Substitutions in an antibody Fv modelled against a DUF4174 domain-containing protein from Sphingobacteriaceae

Target sequence: MEIYAKDKTDKYYKEQIRLLAADPKGMKERDLIVKEHFGGEYFKITLTGKDGGEKYASKSILTLEKLYNLIDAMPMRRYEKSKE

Starting Fv sequence: VH: EVQLVESGGGLVQPGGSLRLSCAASGFTINDYSIHWVRQAPGKGLEWVASISPSITLLSYADSVKGRFTISADTSKNTAYLQMNSLRAEDTAVYYCARSPGPLPWEDDYDYFDYWGQGTLVTVSS VL: DIQMTQSPSSLSASVGDRVTITCRASQSDDYLYVAWYQQKPGKAPKLLIYSTSSLQSGVPSRFSGSRSGTDFTLTISSLQPEDFATYYCQQAGAYYPPTFGQGTKVELK

Structure prediction before any mutation:
Amino acid sequence: MEIYAKDKTDKYYKEQIRLLAADPKGMKERDLIVKEHFGGEYFKITLTGKDGGEKYASKSILTLEKLYNLIDAMPMRRYEKSKE
Amino acid sequence: EVQLVESGGGLVQPGGSLRLSCAASGFTINDYSIHWVRQAPGKGLEWVASISPSITLLSYADSVKGRFTISADTSKNTAYLQMNSLRAEDTAVYYCARSPGPLPWEDDYDYFDYWGQGTLVTVSS
Amino acid sequence: DIQMTQSPSSLSASVGDRVTITCRASQSDDYLYVAWYQQKPGKAPKLLIYSTSSLQSGVPSRFSGSRSGTDFTLTISSLQPEDFATYYCQQAGAYYPPTFGQGTKVELK
């Protein structure tokens, strides 16, 4: 997961971090890595699969439910879960 | 007693790789943010990278982005800096430091209340 | 990015002197906070002041921090022999990346 904002004062950035910090266990169970990028004009988030391809992009916050549904639906994630 | 102990520094050729470790004691790194800050010989301080282990929140200075990777192993209470494609300008003492974790933005200030002793990385041309 | 410009770059003082170090931010708003560090040769920096004016635990009360607009000030009310060191300010607010001043060396006169 990549988060883009101008700086840490961006209200969408703050809300996105607050949402992620509310469920550390769910983040770790899905092997989610969050990279921050500052200096751009707009808030943006992207999701990248383990194959390196961009799978999702949004200019608004991503709820935990939607994030987890997107991650859990990815082909590599379903394969990993089926092996357990 | 809060402690941070860096290790893994040394002499390396340009283009080489090195992995630094930051072993923490007296606190749980999962509750904080861990940073790498470097100081070139006779120079000032430069922030390099940070991790908030609780949600694996990463950020990098532009000068190291794509070459360095920060990580943490909370079961070992240790943070790491993997340094690849090293350059002469990466020569510095590398400190690890602690700051408050990813809390609400009003409390999210990156001041470094505890520092390790540092480990020297020399990249000889 | 927020640039932090320290002045002076060095100073000479005697034990008992009042010492003032200034750090100027390149812009001013309500999200700008400063930390101050002391560093002795061969040692890691030590936090003195956080959130502009809050004294870190275990730091002597002769150290204080203040702000006036874009100017942040570290004051040592009565210099002691152990206070000869290099001092750094750091932008510790919401702006990214964290940035440091270039340092101020305090030397014995």

In the starting model, heavy-chain CDR-H2 runs alongside a target strand, hydrogen bonding to the backbone of Val34 and Glu36, and reaches helical residues Ile17, Leu20, Pro24 and Lys28. CDR-H3 and the light chain meet the loop from Asp7 to Thr9, and CDR-L3 also touches Phe38.

Binder residues are marked HC (heavy chain) or LC (light chain), and unmarked residues belong to the target. Numbering is sequential along each chain and follows no antibody scheme. Each candidate is made from and compared with the parent, the best design up to that point. All structures and binding effects here are computed, not measured.

Carrying HC Ser54Thr, the binder is predicted to attach to the target about as firmly as the parent. The CDR-H2 serine only grazes Pro24 and Lys28, whereas threonine, with its extra methyl group, rests against Pro24. HC Pro104 also meets Ile17. These additions seem too small to matter, and serine stays.

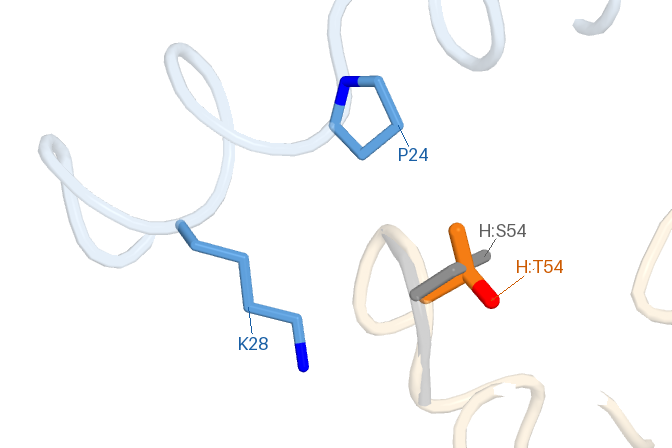
HC Ser54Thr near target Pro24 and Lys28, with the old side chain gray, the new one orange and target residues blue. Each close-up shows one of several predicted models, with close polar atoms joined by dashes; some don't hold up in repeat predictions, and the text doesn't count them.

LC Tyr31Trp with LC Ala94Leu is expected to weaken the complex greatly. In the parent, LC Tyr31 of CDR-L1 leans on Thr9, while LC Ala94 of CDR-L3 touches Lys8 and shares a backbone hydrogen bond with it. The candidate has no reliable placement on the target and is dropped. Both replacements are bulkier and may crowd the target loop, though their effects cannot be separated.

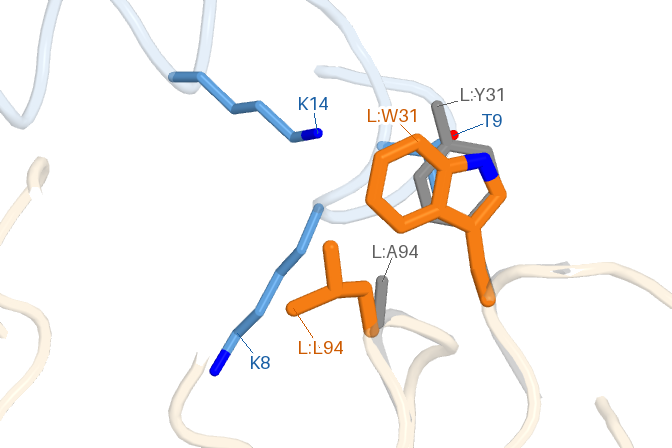
LC Ala94Leu and LC Tyr31Trp with target Lys8, Thr9 and Lys14.

For LC Asp29Asn with LC Tyr31Gln, affinity is estimated to be higher than the parent's. LC Asp29 has no steady contact, and the asparagine just brushes Thr9. The glutamine keeps the tyrosine's contact with Thr9 and adds a hydrogen bond to Lys14. A flexible amide may suit this polar surface better than an aromatic ring, but the lost charge at LC 29 could also contribute. This candidate becomes the parent.

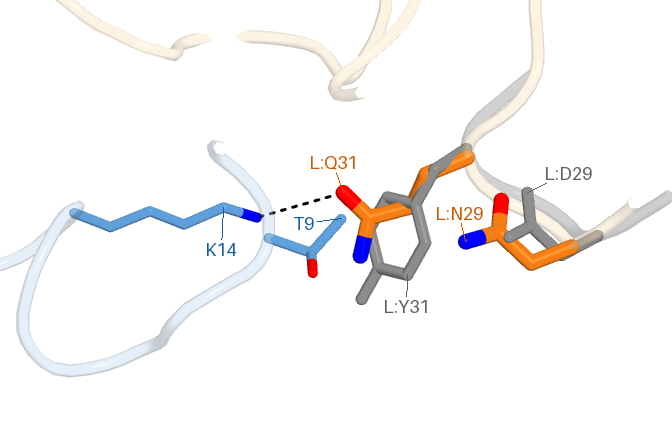
LC Tyr31Gln and LC Asp29Asn beside target Thr9 and Lys14.

HC Ile55Ser likely gives a far poorer binder than the parent. The CDR-H2 isoleucine nestles among Leu20, Ala21, Pro24 and Met27, and with serine the model finds no convincing binding mode. A small hydroxyl side chain presumably leaves this hydrophobic patch uncovered. Isoleucine is retained.

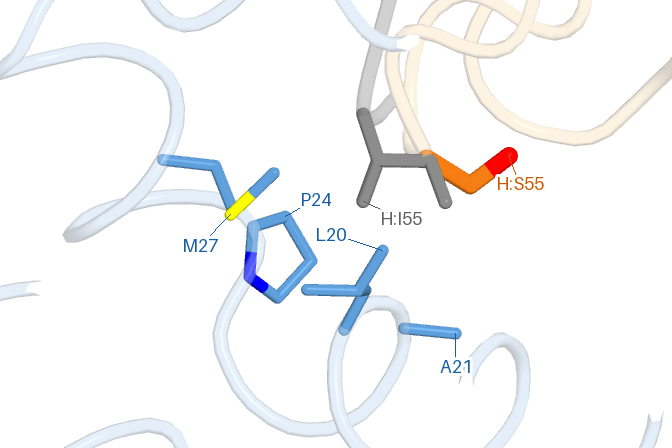
HC Ile55Ser, laid onto the parent's pose, with target Leu20, Ala21, Pro24 and Met27.

Adding HC Leu57Arg should make binding much weaker. The leucine lies against Ile17, Val34 and Glu36, spanning helix and strand. Although arginine could in principle pair with Glu36, no dependable complex emerges. A long, charged side chain probably fits badly against Ile17 and Val34, and the substitution is discarded.

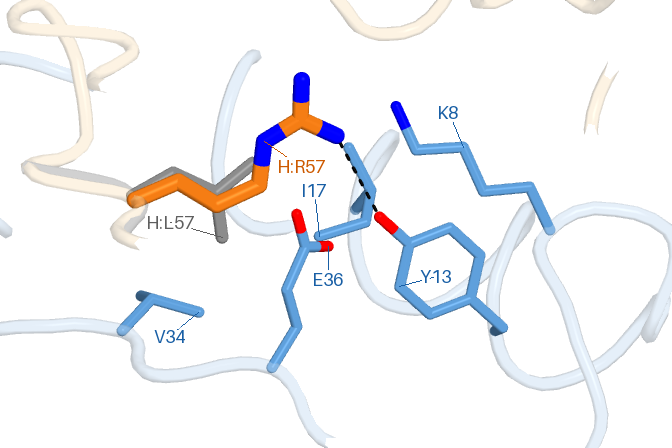
HC Leu57Arg with target Lys8, Tyr13, Ile17, Val34 and Glu36.

The computed effect of HC Ile55Leu with LC Ala94Pro is strongly detrimental. The parent uses these positions to cover the patch around Leu20 and to contact Lys8 and Thr9, but the candidate cannot be placed with confidence. Proline lacks an amide hydrogen and constrains the backbone, which could disturb the hydrogen bond to Lys8. Leucine keeps the hydrophobicity of isoleucine but changes its shape. Either could be responsible, and neither is kept.

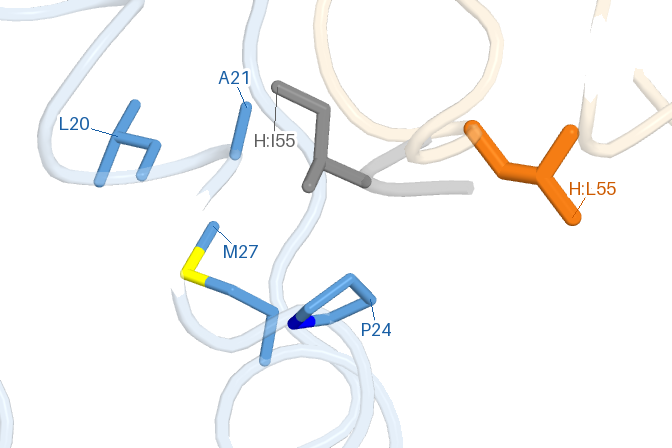
HC Ile55Leu, laid onto the parent's pose, among target Leu20, Ala21, Pro24 and Met27.

Carrying LC Ala94Gly, the binder is predicted to attach more firmly. Glycine gives up the alanine's close contact with Lys8 and Thr9 but preserves the backbone hydrogen bond to Lys8. Elsewhere, HC Ser59 meets Glu36 and LC Tyr95 meets Thr9, while HC Leu58 leaves Lys35 and LC Tyr96 leaves Lys8. Removing the methyl group may let CDR-L3 settle more comfortably against the target loop. The glycine is carried forward.

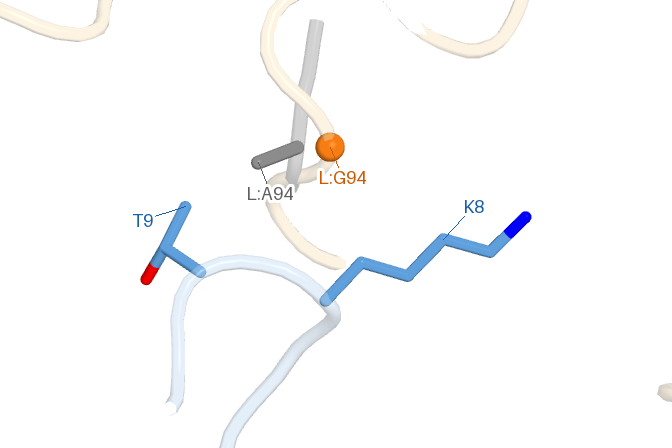
LC Ala94Gly next to target Lys8 and Thr9.

The combination of HC Ser99Gly, LC Ser54Asn, LC Tyr95Ser and LC Tyr96Val is expected to strengthen the complex. HC 99 in CDR-H3 and LC 54 in CDR-L2 make no steady target contact before or after. In CDR-L3, LC 95 trades contact with Thr9 for a faint touch on Asp7, and LC 96 shifts from Asp7 to Lys8 while staying against Phe38. HC Leu58 regains Lys35, and HC Leu103 reaches Arg18. Shedding the aromatic rings may ease the fit, although no single substitution can be credited. All four enter the parent.

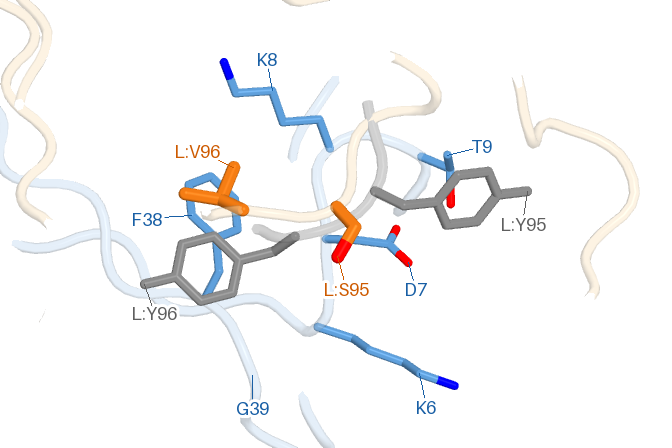
LC Tyr96Val and LC Tyr95Ser with target Lys6, Asp7, Lys8, Thr9, Phe38 and Gly39.

The HC Leu57Asn candidate's affinity is estimated to be far lower than the parent's. The leucine's contacts with Ile17, Val34 and Glu36 give way to an uncertain binding mode. Asparagine is close to leucine in size, so this result and the arginine one together suggest a need for nonpolar character. Leucine stays.

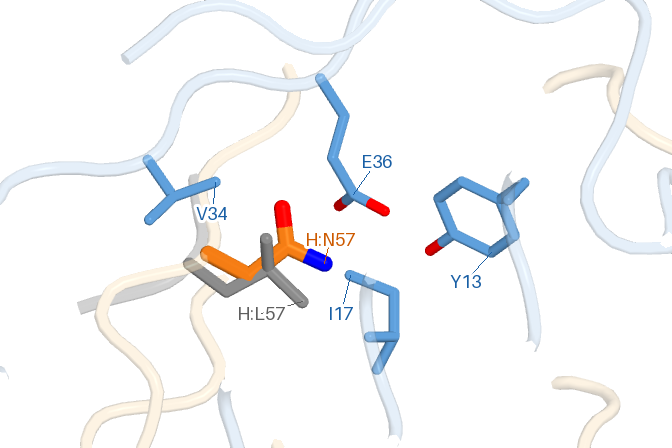
HC Leu57Asn, laid onto the parent's pose, with target Tyr13, Ile17, Val34 and Glu36.

HC Ser54Asp, HC Leu57Ile, HC Tyr109Phe and LC Gln31Asn together likely give a much poorer binder. In the parent, HC Tyr109 of CDR-H3 lies against Lys8 and Lys14 and hydrogen bonds to the latter, and LC Gln31 now hydrogen bonds to Thr9. Phenylalanine lacks the tyrosine hydroxyl, and asparagine has less reach than glutamine. The aspartate brings charge near Pro24, and the isoleucine alters the shape presented to Ile17 and Val34. With no trustworthy model of the complex, the cause is unresolved, and the set is dropped.

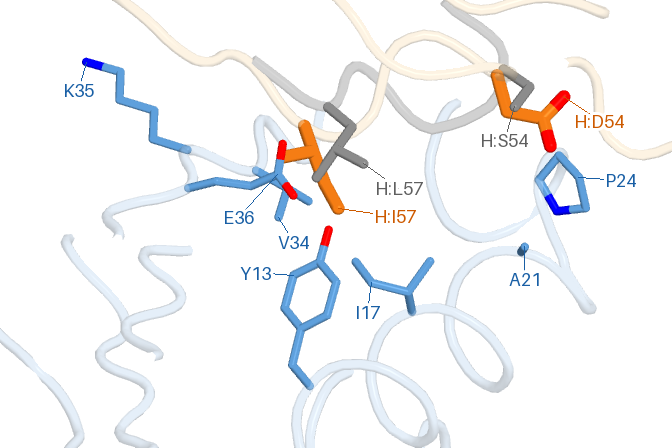
HC Leu57Ile and HC Ser54Asp, laid onto the parent's pose, with target Tyr13, Ile17, Ala21, Pro24, Val34, Lys35 and Glu36.

Adding LC Gln31Gly should make little difference to binding. The glutamine touches and hydrogen bonds to Thr9, whereas glycine has no lasting target contact. That bond therefore seems dispensable, perhaps because water serves these polar groups equally well. The earlier gain in CDR-L1 may owe more to removing the tyrosine, or to LC Asp29Asn. The parent keeps glutamine.

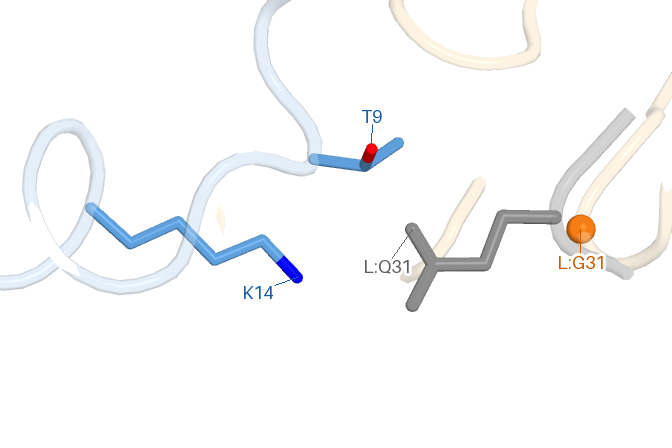
LC Gln31Gly near target Thr9 and Lys14.

The computed effect of LC Ser95Ala is about neutral. Serine and alanine both merely skim Asp7, so the hydroxyl appears to add little at this edge of the interface. The parent is unchanged.

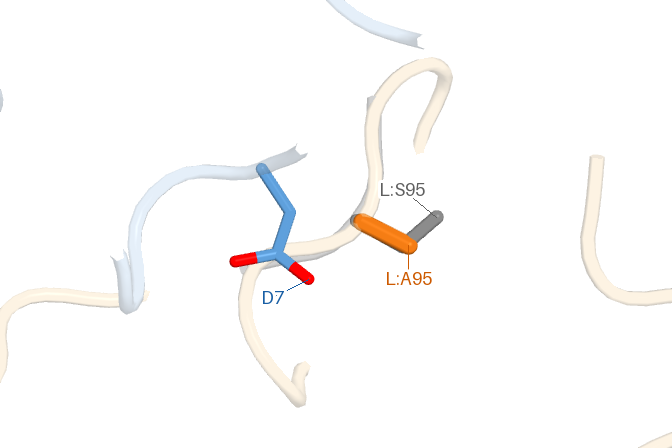
LC Ser95Ala beside target Asp7.

Carrying HC Leu103Asn and LC Leu32Ile, the binder is predicted to attach far less firmly. The CDR-H3 leucine rests on Arg18 and Ala21, which asparagine hardly reaches, while LC 32 has no steady target contact in either form. HC Tyr109 loses its contact with Lys8 and its hydrogen bond to Lys14, and a new salt bridge from HC Asp107 to Lys14 does not appear to compensate. Lost nonpolar contact and a shifted CDR-H3 are plausible causes, though an indirect effect of LC Leu32Ile remains possible. Both are discarded.

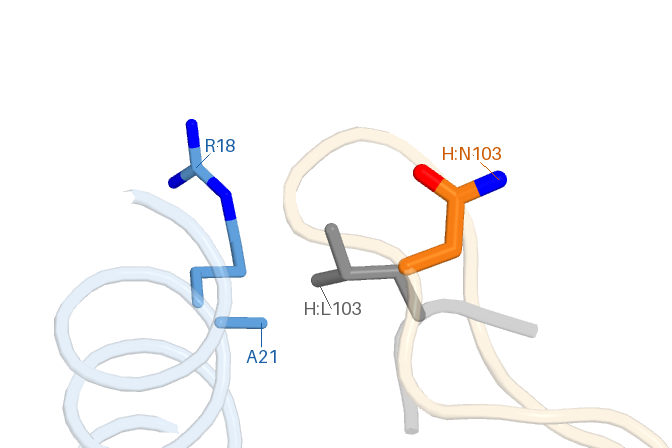
HC Leu103Asn with target Arg18 and Ala21.

HC Leu58Tyr with HC Asp110Gly is expected to weaken the complex severely. HC Leu58 lies over Ile33 and Lys35 and pairs its backbone with Val34 and Glu36, while HC Asp110 of CDR-H3 forms a salt bridge with Lys8. The candidate yields no well-defined complex. Glycine cannot make the salt bridge, and tyrosine may disturb the strand pairing, but their shares are unknown. Neither is adopted.

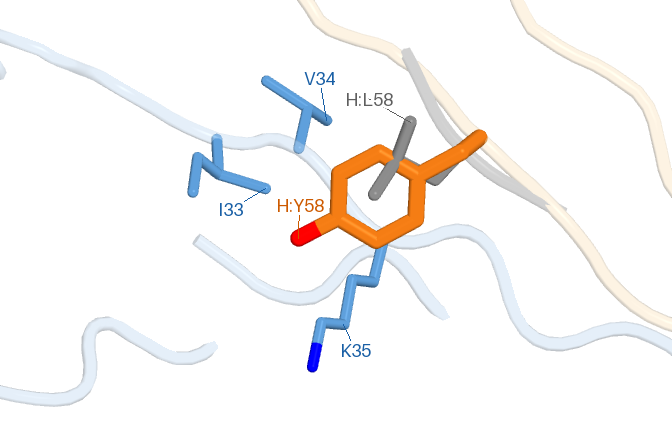
HC Leu58Tyr, laid onto the parent's pose, with target Ile33, Val34 and Lys35.

With HC Pro53Leu, HC Ile55Leu, HC Thr56Asp and LC Gly94Arg, affinity is estimated to be far below the parent's. In the parent, the HC Pro53 backbone and HC Thr56 hydrogen bond to Lys28, and the threonine also touches Ile33 and pairs with the Val34 backbone. HC Ile55 covers Leu20 and Pro24, and LC Gly94 bonds to the Lys8 backbone. The candidate's position on the target is unresolved. Reshaping CDR-H2, placing charge beside Ile33 or bringing arginine up to Lys8 could each be costly, and the parent stands.

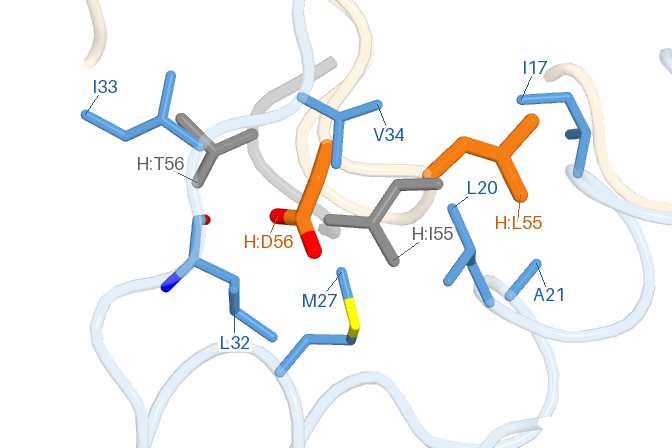
HC Ile55Leu and HC Thr56Asp, laid onto the parent's pose, with target Ile17, Leu20, Ala21, Met27, Leu32, Ile33 and Val34.

The best design carries HC Ser99Gly together with LC Asp29Asn, Tyr31Gln, Ser54Asn, Ala94Gly, Tyr95Ser and Tyr96Val, the last six all in the light chain. It is predicted to bind far better than the starting Fv, and its modelled interface is moderately confident.

Final Fv sequence: VH: EVQLVESGGGLVQPGGSLRLSCAASGFTINDYSIHWVRQAPGKGLEWVASISPSITLLSYADSVKGRFTISADTSKNTAYLQMNSLRAEDTAVYYCARGPGPLPWEDDYDYFDYWGQGTLVTVSS VL: DIQMTQSPSSLSASVGDRVTITCRASQSNDQLYVAWYQQKPGKAPKLLIYSTSNLQSGVPSRFSGSRSGTDFTLTISSLQPEDFATYYCQQAGGSVPPTFGQGTKVELK

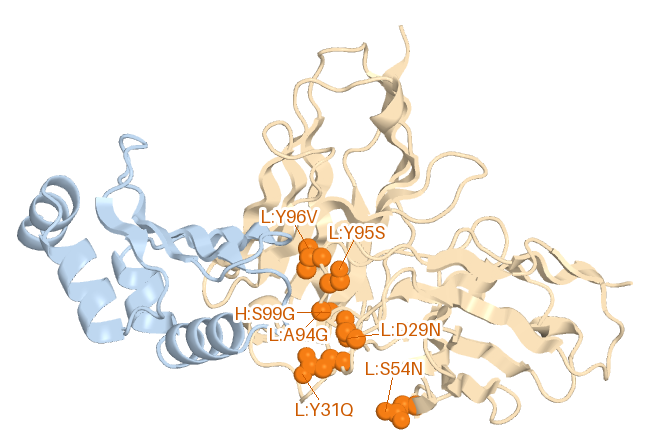
The whole final complex, with the target pale blue, the binder pale orange and side chains that differ from the start as orange spheres.

Against this target, the predictions favor a CDR-H2 that pairs with the backbone of Val34 and Glu36 and presents aliphatic side chains. The clearest preferences are HC Ile55 against Leu20 and Pro24, and HC Leu57 between Ile17 and Val34, where the polar or charged replacements tried all fare badly. HC Pro53, HC Thr56, HC Leu58 and the CDR-H3 contacts (nonpolar HC Leu103 at Arg18 and Ala21, hydrogen-bonding HC Tyr109 at Lys14, acidic HC Asp110 at Lys8) also look worth keeping, although they are changed only in combinations.

Near the loop from Asp7 to Thr9, the predictions favor compact light-chain residues: glycine at LC 94 with its backbone bond to Lys8, serine or alanine at LC 95 and, less certainly, valine at LC 96 against Phe38. LC 31 accepts glutamine or glycine. The changes to avoid appear to be added bulk or proline at LC 94 and added polarity at HC 55 and HC 57.